Student: This target has a phenylalanine set among glycines in a loop. It is a bacterial protein of the bacteriocin-protection, YdeI or OmpD-associated family, and the binder is a nanobody, numbered sequentially along its chain.

Target: MRHNLDEARLLYVTNRDDWRNWLEQHYRSEREVWLVYYKKHTGKLRISYNDAVEEALCFGWIDSIVKSIDGDSYAQRFSVRNPKTAYSQANKERLKALIQQGKVVEEVLVTLGNLAEEQFEIPSDILEALKANAKAWENFQELSEPYIRVRIAFIAAARKRPAEFEKRLRYFIEMTEKNKRFGFGGIEKVWESPSPSSLVP

Starting nanobody: QVQLQESGGGLVEAGGSLRLSCLGSGLISSIITMGWFRQAPGKEREFVASIEIIDEDTNYADSVKGRFTISRDNAKNTVYLQMSSLKPEDTAVYYCAGMNSGFEPVWGQGTQVTVSS

Backbone model:
Amino acid sequence: MRHNLDEARLLYVTNRDDWRNWLEQHYRSEREVWLVYYKKHTGKLRISYNDAVEEALCFGWIDSIVKSIDGDSYAQRFSVRNPKTAYSQANKERLKALIQQGKVVEEVLVTLGNLAEEQFEIPSDILEALKANAKAWENFQELSEPYIRVRIAFIAAARKRPAEFEKRLRYFIEMTEKNKRFGFGGIEKVWESPSPSSLVP
Amino acid sequence: QVQLQESGGGLVEAGGSLRLSCLGSGLISSIITMGWFRQAPGKEREFVASIEIIDEDTNYADSVKGRFTISRDNAKNTVYLQMSSLKPEDTAVYYCAGMNSGFEPVWGQGTQVTVSS
């Protein structure tokens, strides 16, 4: 049995500052590293996944795959981002916030163009469908812009698959009518609850 | 491509228990959250439970808290929903779902759970 991790560089960090410090020292010279995550039952400290992704984006790195190390731990791969790959809308939203916090290193910042100034338009057919449901339209106007952009981008991504597009749109309208966020019961809150460092002086 | 296959559905009497399984395959290593949704006839699909793959945090709909438990076996790429104290209103098709870091979900085909009174 072979392990792709046999020659991998493993790094264990317990907070975003230690991870950021490693990135500051190595992001130009290394092309990948695997963050060790001990499973919750071990009681060992872990950097949150979202914090790890945010710090990596600041240095032009990105997460990818997870692999098991053993019964108590697994590793998350972080590597230099392929510049030919477009950012997902979720990562664009992360980057917009990180730019405003001054956390994106200059080398990366110059590659992002006018991301913070990028205009987002809701396609007219999606907008008309939202307006046709008065309660959904009322609740929609209370949603945060980052959440709206991520969900509209998800619906629009299915445009060349009409049945899937309609399913995504209907589900979004139904959840919005009930004043419920589309997602897994709270994971989408990332855009409503900034990191503690951004909330506390 | 991520593919999800549910199993373990069936008929059970009220007050009984049932365990659903969701086997992930394909590019499953890109998934950061797994969860369960359900859809009763004539109703919209609703969230039931989720588990973060990396952070292992769990979340539950209010209607199932204390009765349902989500868990994961990462060695088998499998997520479980242990359902107990089942009620007729739990009758639905249960869908496994996964979500990548871009918050893009993928769905399984569903498994029927029927709770008789």

Tutor: That is the target's Phe184. Every structure and outcome here is a computed estimate, not a measurement. Each mutant is compared with the parent, the best design so far; edited residues are the binder's, and their partners are the target's.

Student: What about glutamine in place of Thr33 and asparagine in place of Gly102? The threonine rests on Phe184 and Ile187, while the glycine only grazes Ser88, Ala90 and Val150.

Tutor: This mutant ranks higher and becomes the parent. Gln33 stays on Phe184, and Asn102 hydrogen-bonds to Ser88. An amide can make a bond that glycine cannot, which may help, though the edits share the credit.

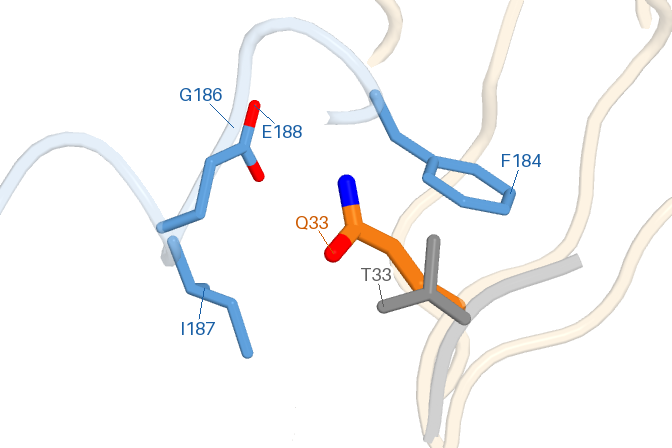
Glutamine in place of Thr33 near target Phe184 and Ile187, with the old side chain gray, the new one orange and target residues blue. Only one of the repeated predictions is pictured each time, with dashes for its possible hydrogen bonds; some don't hold up in repeat predictions, and the text doesn't count them.

Student: And threonine in place of Ser50, leucine in place of Ile54 and tyrosine in place of Glu56? Ser50 bonds to Phe184's backbone, Ile54 sits among Tyr37, Tyr49, Val66 and Tyr74, and Glu56 pairs with Arg46 beside Lys39 and Lys40.

Tutor: The predicted effect is strongly negative. Thr50 lacks the hydrogen bond, Leu54 leaves Tyr37, and Tyr56 keeps only Lys39. Removing an acid from such a basic patch is one plausible cost.

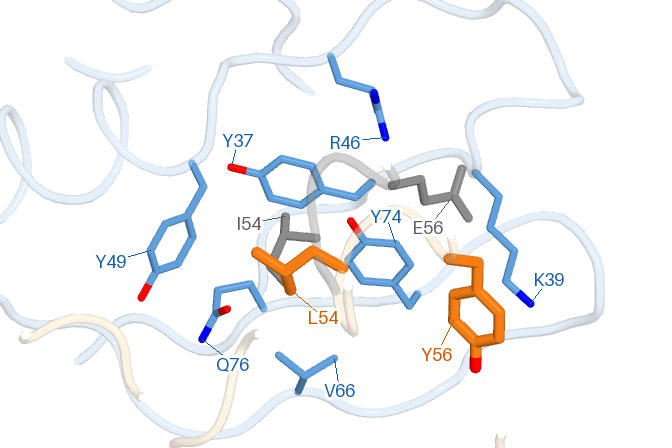
Leucine in place of Ile54 and tyrosine in place of Glu56, with target Tyr37, Lys39, Arg46 and Tyr49.

Student: Suppose we put proline in place of Ile54, arginine in place of Met99 and threonine in place of Ser101? Ile54 also makes backbone bonds to Arg46 and Tyr74, Met99 touches Phe182 and Phe184, and Ser101's backbone bonds to Arg94.

Tutor: It ranks far lower, and no reliable complex emerges. Proline may distort CDR2, or arginine's charge may suit the aromatic patch poorly.

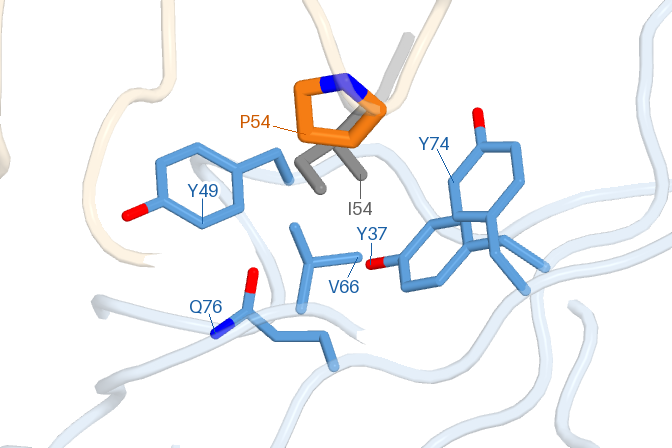
Proline in place of Ile54, overlaid on the parent's pose near target Tyr37, Tyr49 and Val66.

Student: How about glutamate in place of Ile53 and asparagine in place of Asp55? Ile53's backbone bonds to Tyr74; Asp55 lies against Ser48 and bonds to Arg46 and Tyr49's backbone.

Tutor: The pair underperforms in silico. Glu53 hardly reaches Tyr74, and Asn55 merely leans on Arg46. The binder's Ile54 loses its backbone bonds too, suggesting that CDR2 is seated less well.

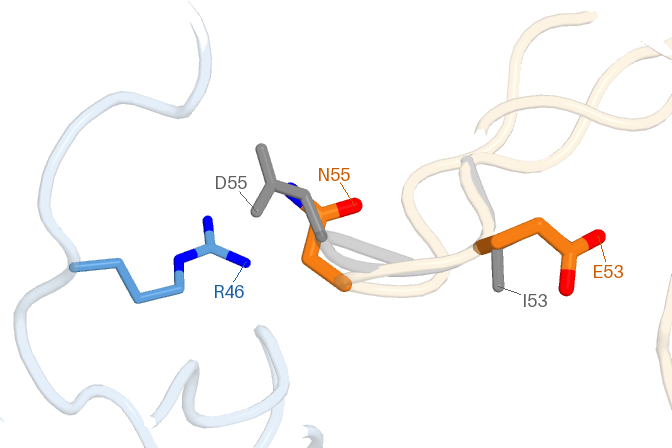
Asparagine in place of Asp55 and glutamate in place of Ile53 near target Arg46, with the parent overlaid on the new pose.

Student: What of aspartate in place of Glu56, valine in place of Ala97 and methionine in place of Ser101? They replace the Arg46 salt bridge partner, a Phe184 contact and the residue bonded to Arg94.

Tutor: These are expected to hurt badly. Val97 still meets Phe184, but Asp56 loses Arg46 and Lys40, and Met101 loses its bond. Aspartate keeps the charge, so its shorter reach may be part of the problem.

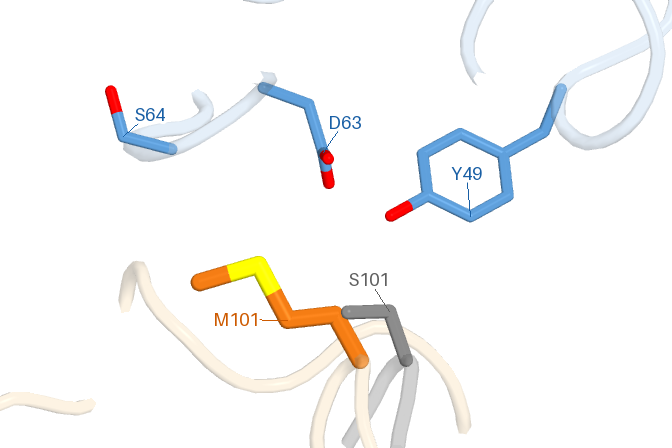
Methionine in place of Ser101, with target Tyr49, Asp63 and Ser64.

Student: Take methionine in place of Ser29, methionine in place of Glu52 and phenylalanine in place of Glu104. The originals touch Ile65, Ile187's backbone and Phe154, respectively.

Tutor: That mutant ranks lower. Phe104 adds Arg168, Tyr171 and Phe182, and Met52 finds Tyr49, but Met29 has no lasting partner and the binder's Asp57 loses its salt bridge to Lys40. Extra packing apparently fails to offset losses elsewhere.

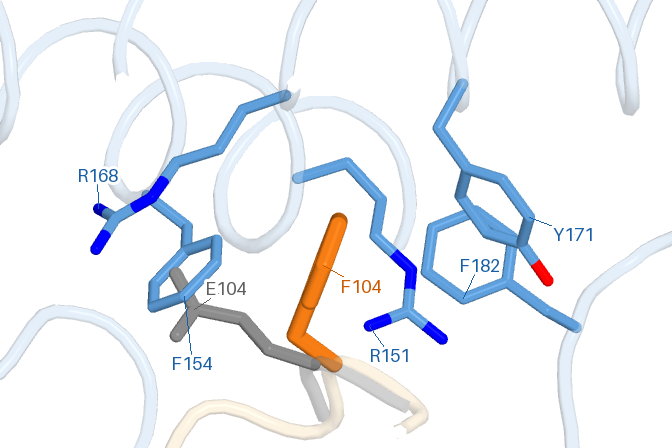
Phenylalanine in place of Glu104 near target Phe154, Arg168 and Tyr171, with the parent overlaid on the new pose.

Student: What if we use threonine in place of Ser50, at Phe184, with alanine in place of Asp55, at Ser48 and Tyr49?

Tutor: The combination is predicted to be very harmful. Thr50 again lacks serine's bond, and Ala55 keeps only a backbone bond to Arg46. Alanine cannot accept a hydrogen bond from Tyr49's backbone, a likely cost, though threonine may contribute.

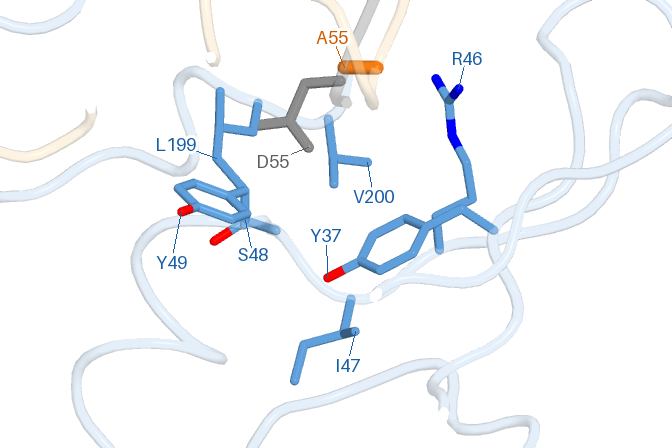
Alanine in place of Asp55, with target Arg46, Ser48 and Tyr49.

Student: And proline in place of Ile32, isoleucine in place of Glu52 and valine in place of Ile54? Ile32 touches Tyr49 and Ile187, Glu52 bonds to Ile187's backbone, and Ile54 occupies the tyrosine cluster.

Tutor: This one outperforms the parent in silico and replaces it. Pro32 keeps Tyr49, and Ile52 lies against Tyr49, Gly186 and Ile187. Val54 retains the cluster, although the backbone bonds go. Compact nonpolar groups probably suit the surface around Tyr49, but no edit is isolated.

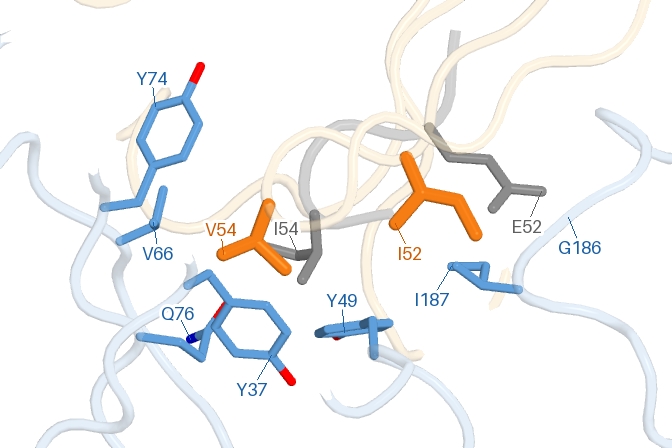
Valine in place of Ile54 and isoleucine in place of Glu52, with target Tyr37, Tyr49, Val66 and Ile187.

Student: What happens with phenylalanine in place of Met34, leucine in place of Val54 and phenylalanine in place of Glu104? Met34 only brushes Phe184, Val54 sits in the cluster, and Glu104 touches Phe154.

Tutor: The mutant underperforms by a wide margin. Neither phenylalanine gains a partner, Leu54 trades Tyr74 for Gln76, and the binder's Gln33 loses its bond to Phe184's backbone. Position 54 may prefer branching next to the backbone, as in valine and isoleucine.

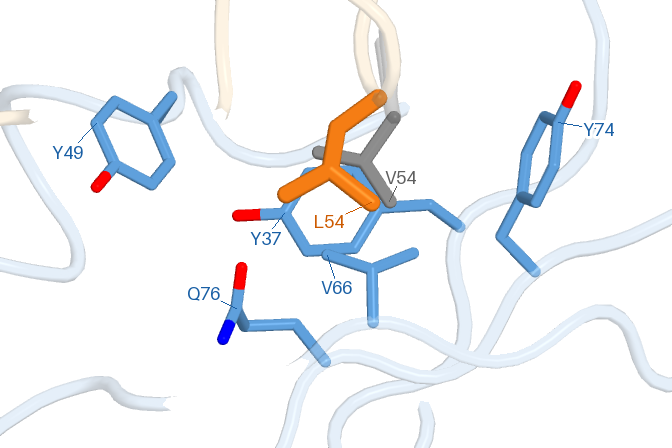
Leucine in place of Val54, with target Tyr49, Val66, Tyr74 and Gln76.

Student: Consider arginine in place of Gln33, tyrosine in place of Ala97 and proline in place of Asn102. Gln33 bonds to the backbones of Phe184 and Ile187, Ala97 touches Phe184, and Asn102 bonds to Ser88.

Tutor: The predicted effect is severely negative, with no trustworthy placement of the binder. Two larger side chains might crowd Phe184, and proline cannot supply asparagine's side-chain bond.

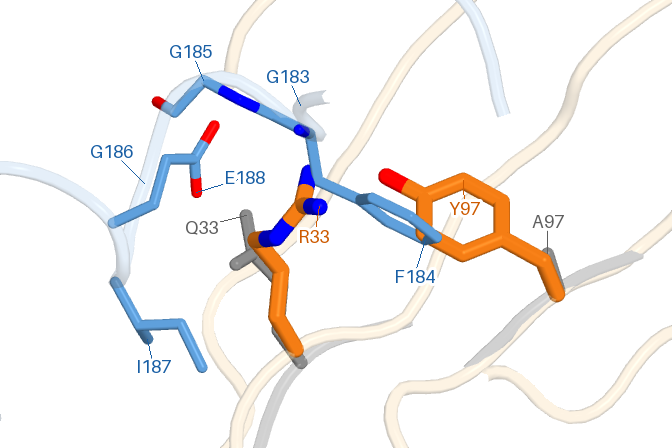
Arginine in place of Gln33 and tyrosine in place of Ala97, overlaid on the parent's pose near target Phe184 and Ile187.

Student: How about leucine in place of Val54, isoleucine in place of Asp55 and aspartate in place of Glu56? That stretch contacts the tyrosine cluster, Arg46, Lys39 and Lys40.

Tutor: It ranks much lower, again without a dependable structure. Presumably, changing shape, polarity and reach together undoes the fit of CDR2.

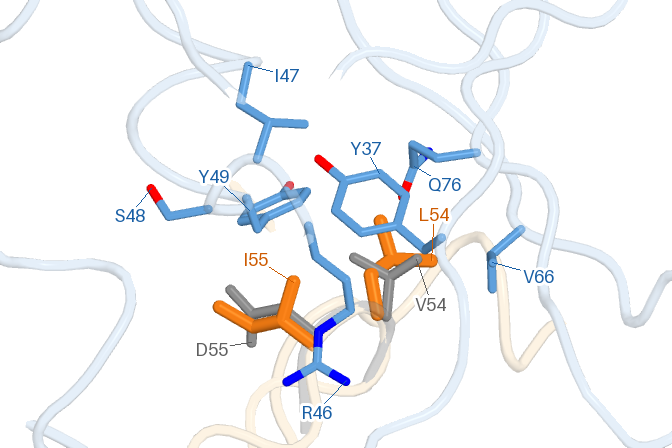
Isoleucine in place of Asp55 and leucine in place of Val54, overlaid on the parent's pose near target Tyr37, Arg46 and Tyr49.

Student: And asparagine in place of Ser29, valine in place of Ile52 and phenylalanine in place of Asn59? Ser29 touches Ile65 and pairs backbones with Val66, Ile52 covers Tyr49, Gly186 and Ile187, and Asn59 skims the Phe184 loop.

Tutor: They are predicted to be harmless but no improvement, so the parent stays. Asn29 keeps serine's contacts, Val52 gives up Gly186, and Phe59 covers Gly185 and Gly186. The small changes may cancel out.

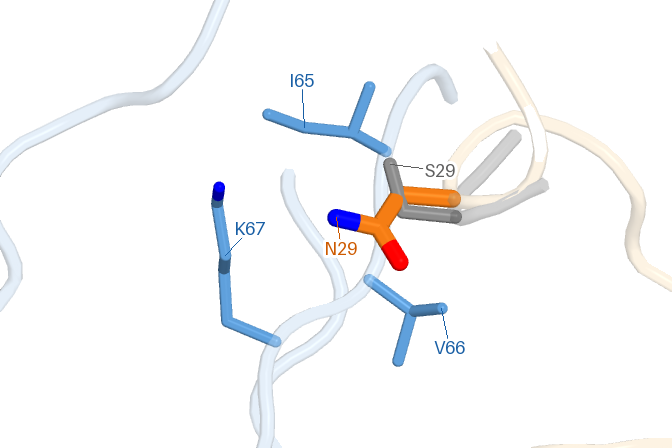
Asparagine in place of Ser29, with target Ile65, Val66 and Lys67.

Student: What about methionine in place of Ser50, which bonds to Phe184's backbone, and serine in place of the loosely engaged Asn59?

Tutor: The mutant ranks about level, and the parent is kept. Met50 trades the bond for packing against Phe184 and Gly186, while Ser59 remains peripheral. So that bond seems dispensable; if threonine hurts here, its branched shape could be why.

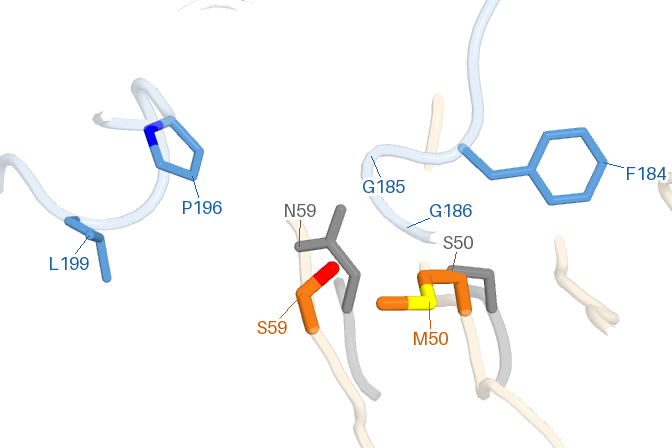
Methionine in place of Ser50 and serine in place of Asn59, with target Phe184, Gly185 and Gly186.

Student: Suppose we put leucine in place of Ser30 and aspartate in place of Phe103? Ser30 grazes Ser64 and Ile65; Phe103 nestles among Ala90, Arg94, Val150, Ile187, Glu188, Val190 and Trp191.

Tutor: The predicted effect is positive, making this the parent. The binder shifts: Asp103 touches only Ser88, Leu30 takes over the backbone pairing with Val66, and Pro32 reaches Asp63 and Ser64. A closer fit along that target strand may compensate, but the contacts don't fully explain why losing the phenylalanine is tolerated.

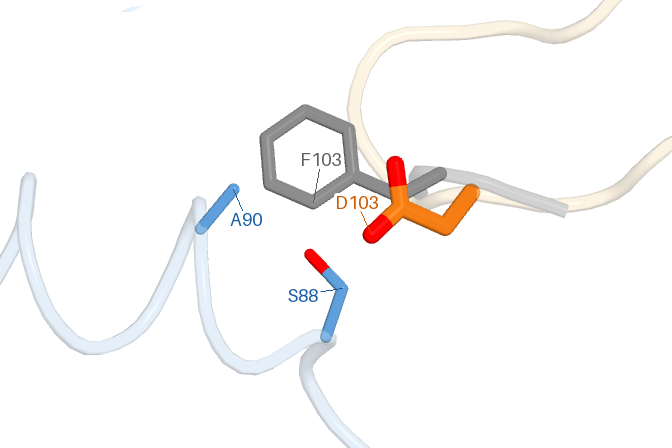
Aspartate in place of Phe103 near target Ser88 and Ala90, with the previous parent overlaid on the new pose.

Student: And glutamine in place of Asp55, still at Arg46, Ser48 and Tyr49, with tryptophan in place of Asn100, which bonds to Asp63's backbone?

Tutor: Together they are expected to hurt greatly. Gln55 keeps Ser48 and Tyr49 but loses the backbone bond to Arg46, and Trp100 leaves Asp63 for Ser64. Position 55 may need a short acid, and tryptophan may be too bulky.

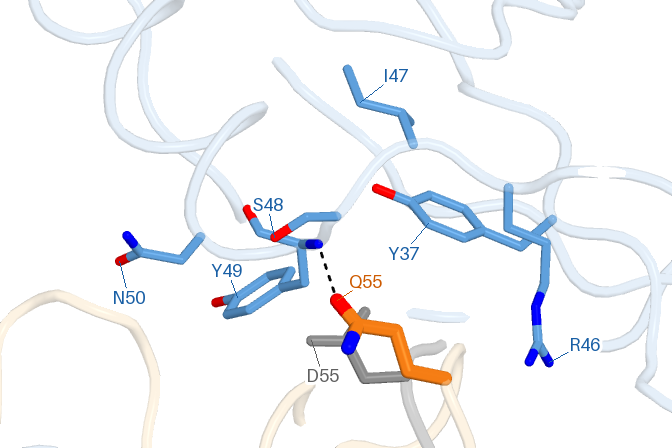
Glutamine in place of Asp55, with target Arg46, Ser48 and Tyr49.

Student: What of tyrosine in place of Asp57, now only just reaching Lys40, and tryptophan in place of Met99, on Phe184?

Tutor: The mutant underperforms in silico. Tyr57 merely brushes Gly185. Trp99 stays on Phe184, but the binder's Gln33 loses that contact, perhaps through crowding.

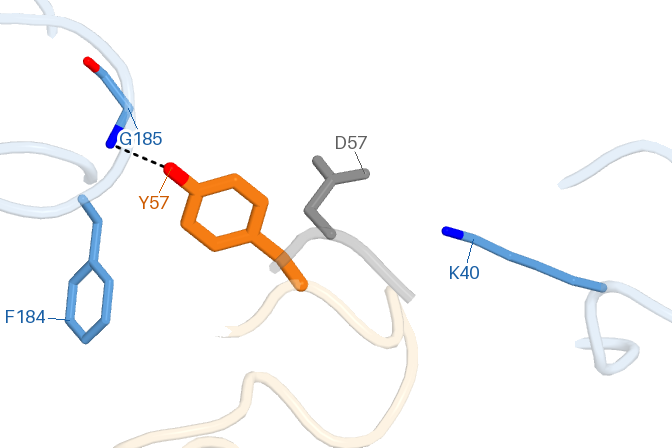
Tyrosine in place of Asp57, with target Lys40, Phe184 and Gly185.

Student: Which design comes out best overall?

Tutor: The one carrying Leu30, Pro32, Gln33, Ile52, Val54, Asn102 and Asp103. It ranks far higher than the start, with a confidently predicted interface.

Final nanobody: QVQLQESGGGLVEAGGSLRLSCLGSGLISLIPQMGWFRQAPGKEREFVASIIIVDEDTNYADSVKGRFTISRDNAKNTVYLQMSSLKPEDTAVYYCAGMNSNDEPVWGQGTQVTVSS

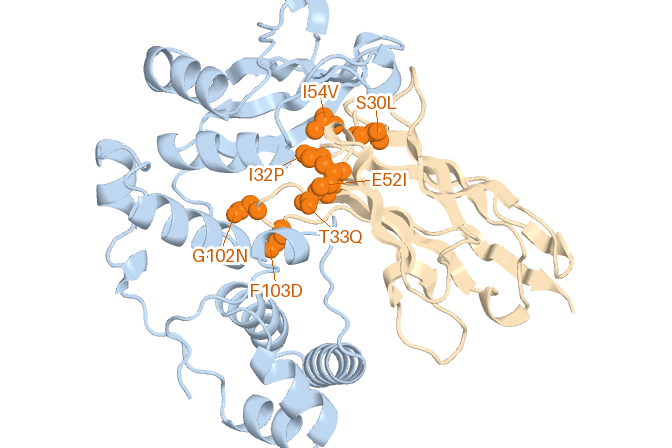
The final complex, target pale blue and binder pale orange, with side chains changed from the start as orange spheres.

Student: So what does this target want from a binder?

Tutor: The predictions favor compact nonpolar residues at binder positions 32, 52 and 54, around the target's Tyr49 and Val66. They favor the binder's Asp55 against Tyr49's backbone and its longer Glu56 reaching the target's Lys40 and Arg46. The target's Phe184 is enclosed by the binder's Gln33, Phe37, Ser50 and Met99. Binder position 30 pairs backbones with Val66, while small polar residues at 100 to 102 bond to the target's Asp63, Ser88 and Asn91.

Since the edits come in groups, the warnings are inferences. The predictions disfavor replacing the binder's Asp55 or Glu56, leucine or proline at 54, threonine at 50, and bulkier residues at 33, 97 or 99, next to the target's Phe184.